# Minibinder design against a Paenibacillus response regulator

The target is a response regulator from Paenibacillus, possibly just one domain of the protein.

Target sequence: MDTILVVTDDSEIQDVFHAYLRNEGYFVIKVADGLETLNLVKSISFELVILDIQMLRTDSIQACIKIWKMSDTPMVLIKDLSKKT

The site centres on the target's strand from Met75 to Asp80. It is flanked by a helix bearing Ile13, Phe17 and Tyr20, and a helix bearing Thr58, Ile61 and Ile65. The starting minibinder, 92 residues long, pairs a strand with the target's and sets helices on either side.

Starting sequence: DEDDELDEEDLALLIILLKFEEEGKSEEAALEEWMRIAGMEDEEEARRIFKRKKRKLERYEKRYTKPLDNASNLTIIAADKEAFEAMIRIFN

The predicted pose of the binder on its target:
């Protein structure tokens, strides 16, 4: 079973991806913590990681990029201009 | 194609630009943060590199972004070509 990681604390975004991906036959893990994300990527082989950029502190960006490139895990970034609060 | 690949600094800048745009922060603020993270001291050189990378990133976004059908104003942007291919396979 192919597993996808959704990294966001926004429940509307979580619901959008969960509903679509489950209907397509993927197992979905939802995480709202950047450290937990890194631990999961080390232990589970994800088909894709979907990352809400609001979850990354700027101080962590370079380190996270290095870890993600080393893990060879595909990553996409979520852009949501409708909710800036 | 070199414009189709992001090095680590390109990707870091993309994330900063996207994050600051969502937060309503200025492009100037994004430049300052990128300089700080990258450890750049020469402002004139940093601005030249920033502008060059920003143009590359604008072209990249046009090619490697997919709107989501079920959510207005949500799009996903692939971090590299392999991620884009996975994204197209998964969301089509």
């Amino acid at each position: 079973m192919d597993t996808i990681l959704v990294v966001t604390d926004d429940s509307e975004i979580q619901d959008v991806f969960h509903a679509y991906l489950r209907n397509e036959g993927y197992f979905v893990i939802k995480v709202a913590d950047g450290l937990e994300t890194l631990n999961l990527v080390k232990s589970i082989s994800f088909e894709l990681v979907i990352l809400d950029i609001q979850m990354l502190r700027t101080d962590s960006i370079q380190a996270c990029i290095k870890i993600w490139k080393m893990s060879d895990t595909p990553m996409v970034l979520i852009k949501d201009l409708s909710k800036k609060t | 194609d070199e414009d189709d690949e992001l090095d680590e600094e390109d990707l870091a800048l993309l994330i900063i630009l996207l994050k600051f745009e969502e937060e309503g922060k200025s492009e100037e603020a994004a430049l300052e943060e990128w300089m700080r993270i990258a450890g750049m001291e020469d402002e004139e050189e940093a601005r030249r590199i920033f502008k060059r990378k920003k143009r590359k990133l604008e072209r990249y976004e046009k090619r490697y972004t997919k709107p989501l059908d079920n959510a207005s104003n949500l799009t996903i942007i692939a971090a590299d070509k392999e991620a884009f291919e996975a994204m197209i396979r998964i969301f089509n």

All structures and binding outcomes here are computed predictions, not laboratory measurements. Each variant is compared with the parent sequence, the best design so far, and its edits are carried forward only if it ranks better. Edited positions always belong to the binder.

## 1. Ala12Met + Leu18Phe + Ile77Gln

In the first helix, Ala12 grazes target Ile61 and Leu18 lies against target Lys79, which the strand residue Ile77 also touches. Predicted binding is much weaker. Met12 reaches target Ile61 and Gln62, Phe18 shifts to target Ile53, and Gln77 keeps only its backbone pairing. Added helix bulk or a more polar strand could be responsible.

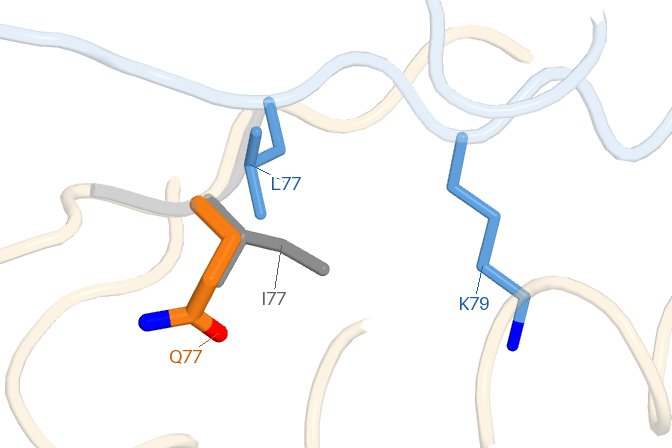
Ile77Gln beside target Leu77 and Lys79, with the old side chain gray, the new one orange and target residues blue. Only one of the repeated predictions is pictured each time, with dashes for its possible hydrogen bonds; the text goes by what most predictions agree on, which may be fewer bonds.

## 2. Ile15Met + Lys19Tyr + Ala83Ile + Arg89Ser

Ile15 contacts target Leu56, Ile61 and Ile65, and Lys19 hydrogen-bonds to the target's Leu56 backbone. In the last helix, Ala83 rests on target Pro74 and Met75, and Arg89 pairs with target Glu47. The variant ranks far worse. Met15 and Tyr19 find new partners, but the Arg89 salt bridge disappears, and Ile83 may be too bulky for its place.

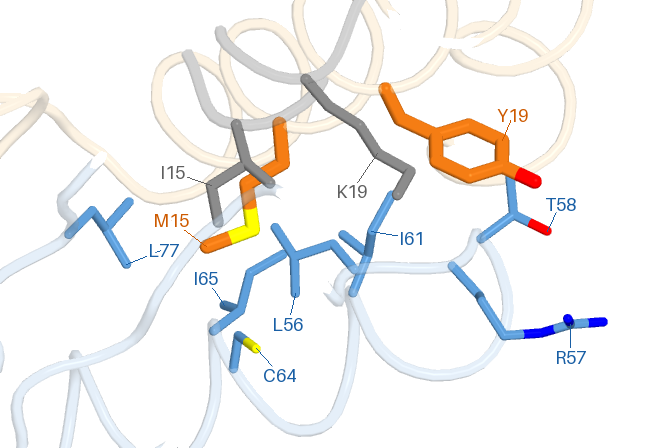
Ile15Met and Lys19Tyr near target Leu56, Thr58 and Ile61.

## 3. Leu18Asn + Ala71Gln + Leu74Asn + Phe91Asn

Leu18 touches target Lys79, Ala71 target Val16, and Leu74 target Ile13 and Asp80. Phe91 nestles among target Phe17, Tyr20, Leu21 and Ile50. Predicted affinity decreases sharply. Asn18 gains a hydrogen bond, but the other positions lose their packing, probably because polar amides suit this hydrophobic surface poorly.

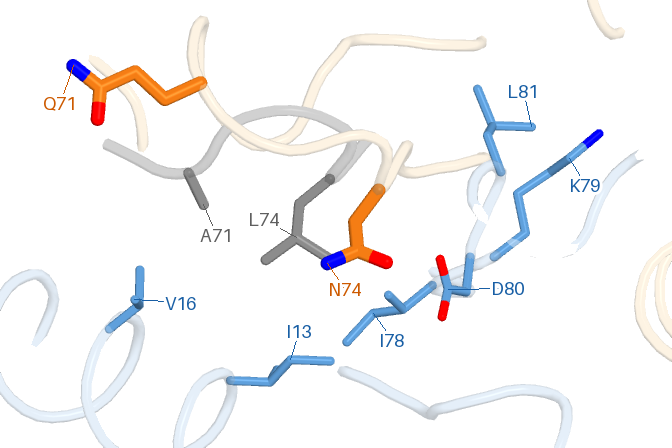
Leu74Asn and Ala71Gln near target Ile13, Val16 and Ile78.

## 4. Glu21Ala + Glu22Lys + Arg89Ile + Asn92Ser

Glu22 touches target Ile53 and sits near the like-charged target Asp52, while Arg89 pairs with target Glu47. Glu21 and Asn92 make only glancing contact. The edits are predicted to be tolerated, with no gain, so the parent sequence stays. Lys22 forms a salt bridge with target Asp80, perhaps offsetting the one lost at position 89.

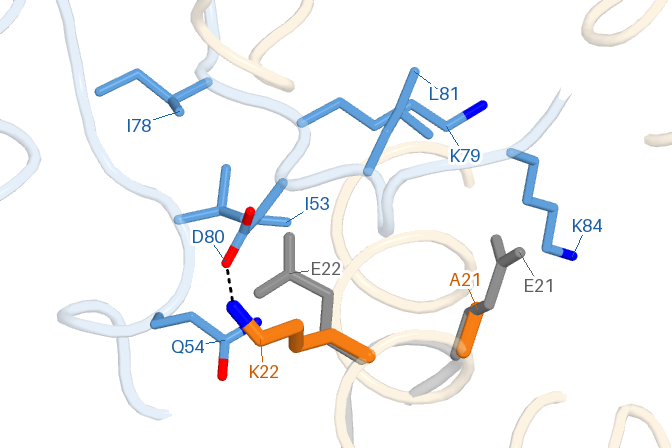
Glu22Lys and Glu21Ala near target Gln54, Lys79 and Asp80.

## 5. Lys19Ser + Ile77Leu + Ala79Ile

Lys19 bonds to target Leu56, while Ile77 and Ala79 pair with the backbone of target Leu77 and Met75. Predicted binding is about the same, and the edits are not kept. The pairing survives and Ile79 reaches target Trp68, possibly compensating for the bond that Ser19 cannot hold.

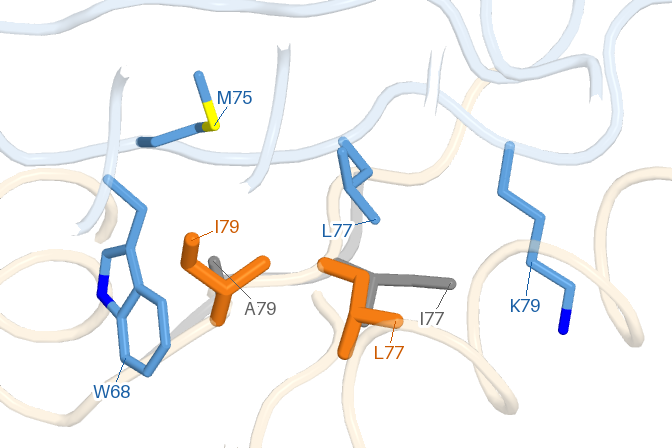
Ala79Ile and Ile77Leu beside target Trp68, Met75 and Leu77.

## 6. Lys19Ala + Glu21Asn + Glu22Gly + Asn73Phe

Lys19 and Glu22 hydrogen-bond to the backbone of target Leu56 and Asp80. Glu21 skims target Lys79, and Asn73 touches target Ser82. This variant is predicted to bind worse. Phe73 adds a backbone bond to target Leu81, but Ala19 and Gly22 hardly reach the target, and glycine may also loosen the helix.

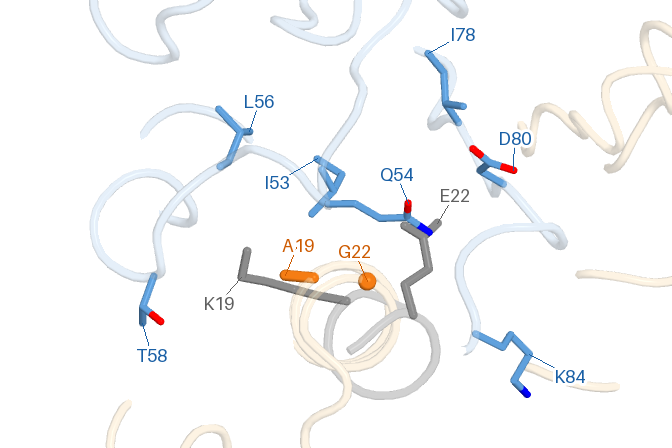
Glu22Gly and Lys19Ala near target Ile53, Gln54 and Leu56.

## 7. Ala12Tyr + Glu33Leu + Ala83Met

Ala12 brushes target Ile65, Glu33 in the second helix hydrogen-bonds to target Thr58, and Ala83 sits on target Pro74 and Met75. The combination is predicted to be very damaging. Leu33 loses the hydrogen bond, Tyr12 meets target Gln62 and Ile65, and Met83 moves to target Leu48. Replacing closely placed alanines with large residues may force the binder to shift.

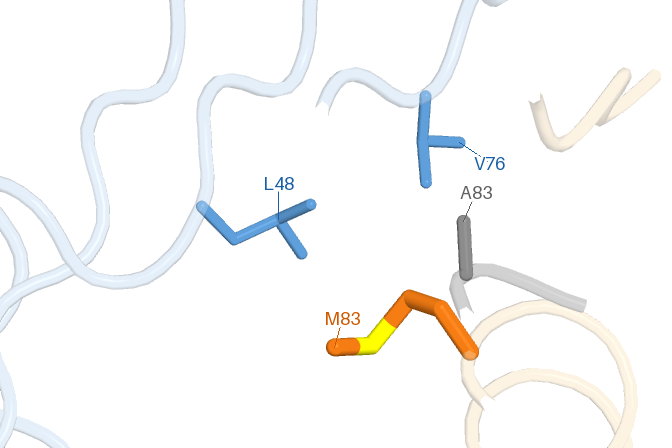
Ala83Met near target Leu48 and Val76, with the old binder laid onto the new pose.

## 8. Leu6Phe + Leu68Tyr + Ile90Val

Leu6 is peripheral, Leu68 in a loop touches target Phe17, and Ile90 fits against target Ile4, Tyr26 and Leu48. Predicted binding is far weaker. Tyr68 adds target Val16, and Val90 keeps the same partners. Ile15 loses some packing, but the contacts do not readily explain so large a drop.

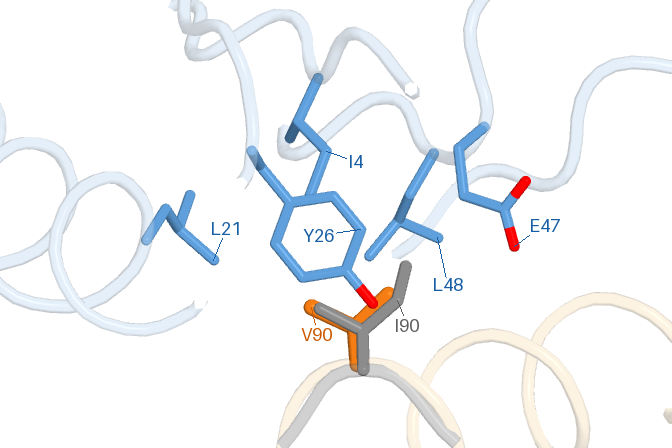
Ile90Val among target Ile4, Tyr26 and Leu48.

## 9. Lys19Asn + Leu74Ile + Ile76Trp + Ala78Phe

Lys19 bonds to target Leu56. Along the binder's strand, Leu74 touches target Ile13, Ile76 meets target Phe17, Val76 and Ile78, and Ala78 grazes target Val76. Predicted affinity decreases greatly. Asn19 keeps its bond and Ile74 and Trp76 gain hydrophobic partners, yet the new rings at 76 and 78 may crowd the paired strands.

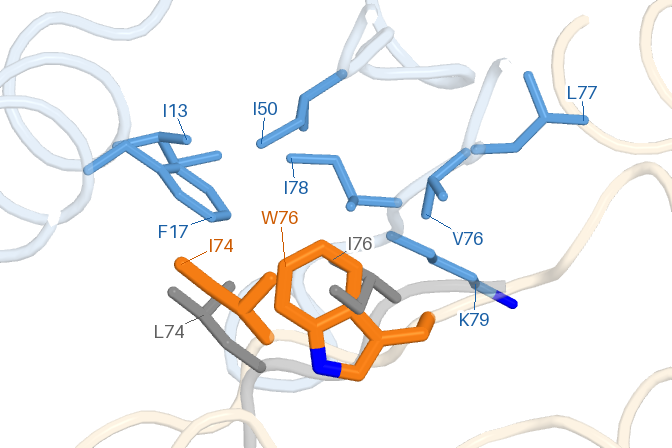
Leu74Ile and Ile76Trp near target Phe17, Ile50 and Ile78.

## 10. Lys19Asp + Ala79Val + Ile90Phe

Lys19 contacts target Leu56 and Thr58, Ala79 target Met75, and Ile90 target Ile4, Tyr26 and Leu48. The variant ranks worse. Asp19 pairs with target Arg57, Val79 reaches target Trp68, and Phe90 extends to target Glu47. These gains leave the decline unexplained, though the ring may fit less well than isoleucine.

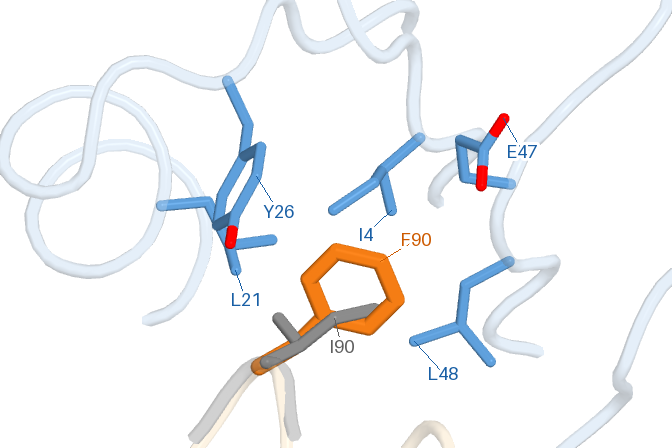
Ile90Phe among target Ile4, Tyr26, Glu47 and Leu48.

## 11. Glu22Leu + Ile37Val + Leu68Phe + Asp69Lys

Glu22 lies near target Asp52 and Ile53, Ile37 touches target Thr58 and Gln62, and Leu68 touches target Phe17. Asp69 has no lasting contact. Predicted affinity increases, and this variant becomes the parent sequence.

Leu22 gathers target Ile53, Gln54, Lys79, Leu81 and Lys84 around it, and its backbone bonds to target Thr85. Phe68 spans target Val16, Phe17 and Tyr20. Val37 makes a backbone bond to target Gln62, while Lys69 stays clear. Less charge repulsion and broader hydrophobic contact plausibly help, although no edit is tested alone.

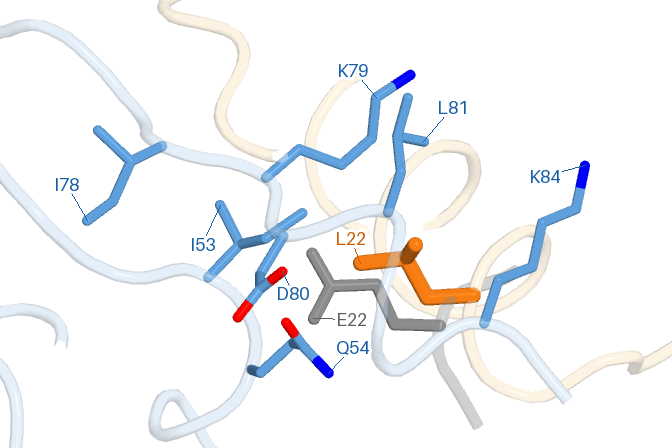
Glu22Leu among target Ile53, Gln54, Lys79, Leu81 and Lys84.

## 12. Leu22Phe + Glu33Arg + Ala79Asn

Leu22 sits against the target's C-terminal tail, Glu33 bonds to target Thr58, and Ala79 pairs with target Met75. The variant is predicted to bind much worse. Arg33 and Asn79 preserve their hydrogen bonds, but Phe22 loses target Ile53, Lys79 and Leu81. This suggests that shape matters at 22 as well as hydrophobicity.

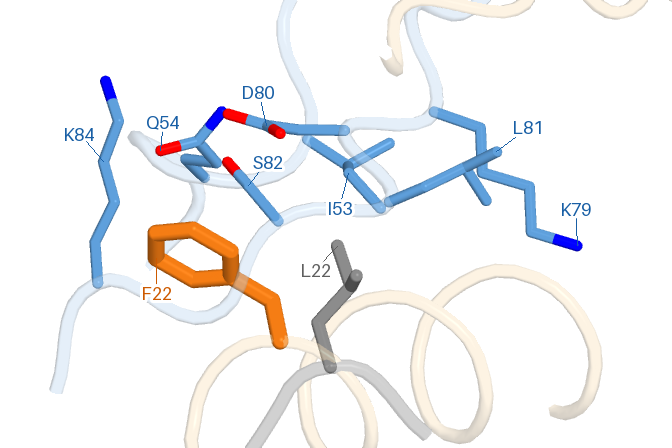
Leu22Phe near target Gln54, Leu81 and Lys84.

## 13. Arg36Glu + Asn70Gly + Glu82Lys

Arg36 and Glu82 have no stable target partner in the current parent sequence, and Asn70 touches target Tyr20. The edits are predicted to be advantageous, and all are carried forward. Lys82 hydrogen-bonds to the backbone of target Asp72, Glu36 meets target Thr58, and Gly70 largely withdraws from the target. A positive charge probably suits the acidic neighbour of position 82, though the credit may be shared.

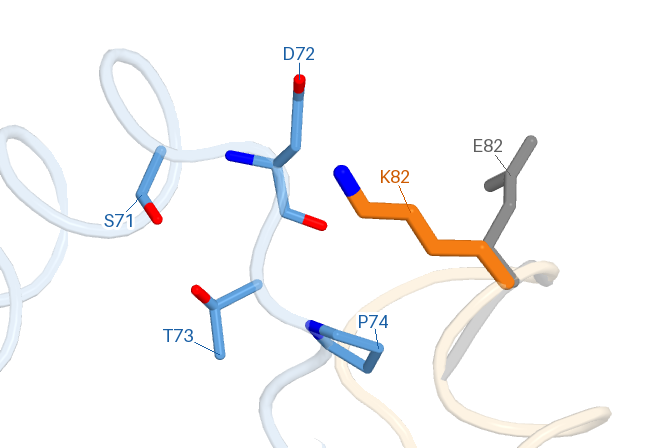
Glu82Lys beside target Ser71, Asp72 and Thr73.

## 14. Leu74Asp + Ala79Ile + Lys82Arg + Met87Ile

Leu74 contacts target Ile13, Phe17, Ile78 and Asp80. Ala79 pairs with target Met75, Lys82 bonds to target Asp72, and Met87 touches target Val76. Predicted binding is much weaker. Arg82 and Ile87 add contacts, but Ile79 loses its backbone pairing. Asp74 is the likeliest cause, since it abandons the hydrophobic patch and puts a negative charge beside target Asp80.

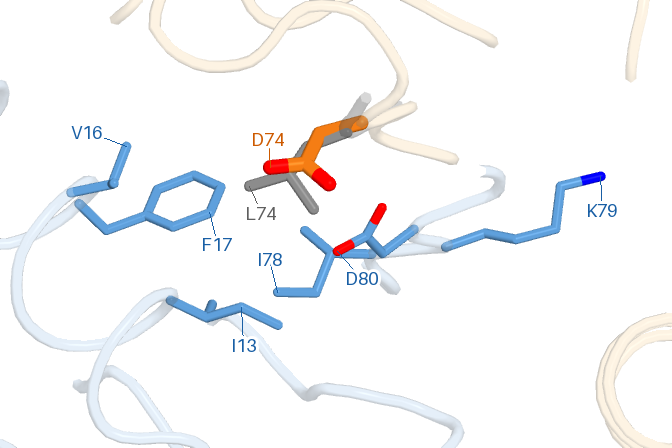
Leu74Asp near target Ile13, Phe17, Ile78 and Asp80.

## 15. Leu22Glu + Phe68Leu + Thr75Tyr

Leu22 contacts the target's tail, Phe68 covers target Val16, Phe17 and Tyr20, and Thr75 pairs with target Lys79. Predicted affinity decreases. Tyr75 keeps the pairing and adds target Leu81, while the two restored starting residues lose much of their packing. This supports a role for Leu22, Phe68 or both in the earlier gain.

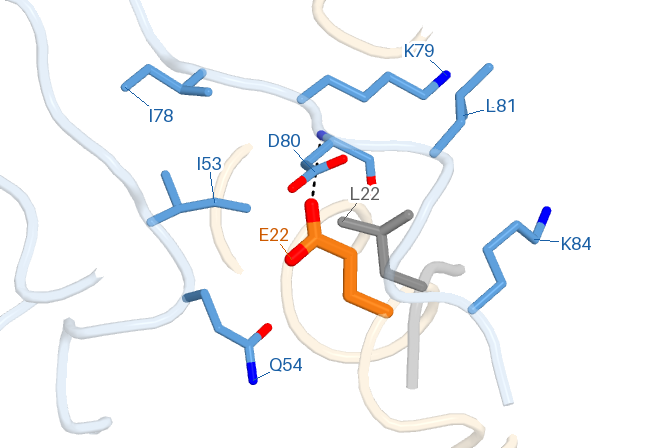
Leu22Glu near target Gln54, Asp80 and Leu81.

## 16. Glu33Gln + Asp80Phe + Ala86Pro

Glu33 hydrogen-bonds to target Thr58, Asp80 to target Trp68, and Ala86 rests on target Pro74. The variant ranks far worse. Its placement on the target is too uncertain for contacts to be read. Proline may disrupt the last helix, and phenylalanine cannot supply the side-chain hydrogen bond of aspartate.

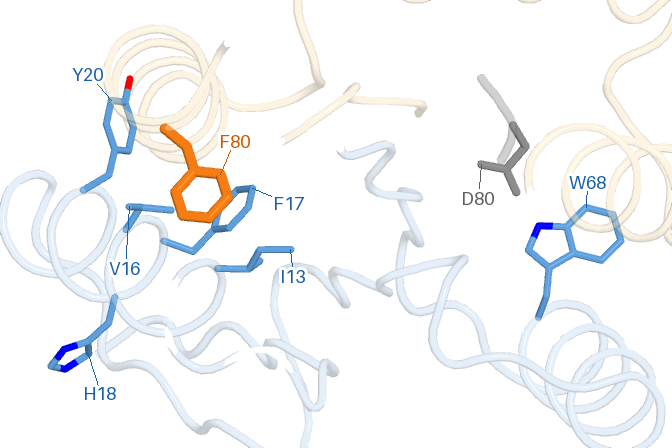
Asp80Phe with target Phe17, Tyr20 and Trp68, the variant laid onto the earlier design's pose.

## 17. Asp7Glu + Ala79Gly + Asp80Glu + Phe91Arg

Asp7 skims target Trp68, Asp80 bonds to it, and Ala79 pairs with target Met75. Phe91 sits among target Phe17, Tyr20, Leu21 and Leu48. The set is predicted to be highly damaging. Glu7 has no steady partner, and Gly79 and Glu80 keep their hydrogen bonds. Arg91 leaves the hydrophobic pocket unfilled, which probably accounts for much of the loss.

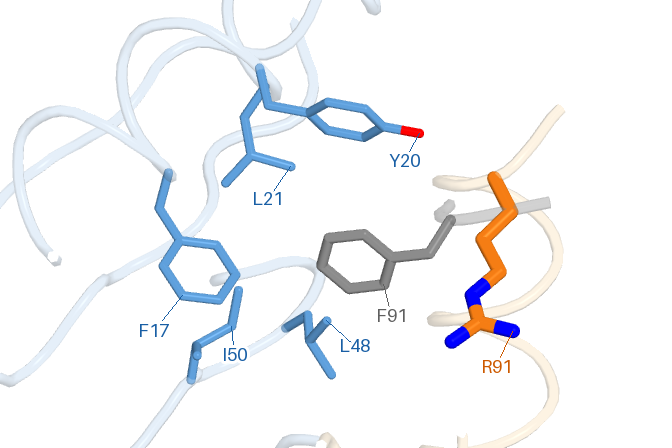
Phe91Arg near target Phe17, Tyr20, Leu21 and Leu48.

## The final design

The best design is variant 13, which carries Glu22Leu + Arg36Glu + Ile37Val + Leu68Phe + Asp69Lys + Asn70Gly + Glu82Lys. It ranks far better than the start, and its interface is predicted with confidence.

Final sequence: DEDDELDEEDLALLIILLKFELEGKSEEAALEEWMEVAGMEDEEEARRIFKRKKRKLERYEKRYTKPFKGASNLTIIAADKKAFEAMIRIFN

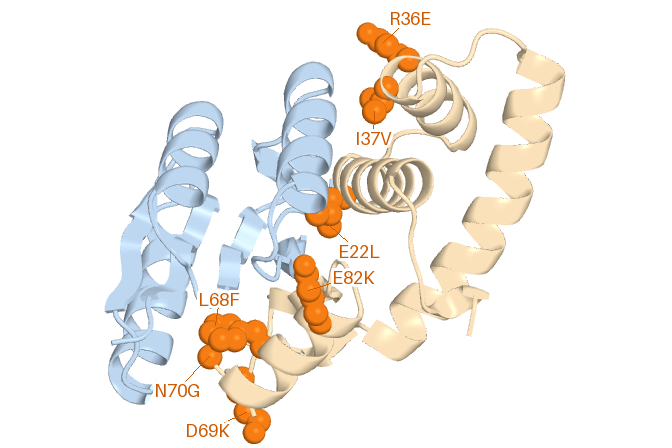
The final complex, with the target pale blue, the binder pale orange and side chains that differ from the start as orange spheres.

## What the target wants

The predictions favor a binder whose residues 75, 77 and 79 pair through the backbone with target Lys79, Leu77 and Met75. Beside this strand, they favor hydrophobic side chains: Leu74 and Ile76 near target Phe17, Phe68 across target Val16 and Tyr20, Phe91 in the pocket by target Leu21, and Ile90 against target Ile4 and Leu48. On the other side, leucine at 22 suits the target's tail. At the rim, the best design places Lys82 by target Asp72 and keeps polar partners for target Thr58 and Trp68.

The predictions disfavor polar or charged residues at 74 and 91, large residues at 12 and 83, bulky rings at 22, 76 and 78, and proline in the last helix. Because edits come in groups, each preference is an inference, and extra contacts alone often fail to improve predicted binding.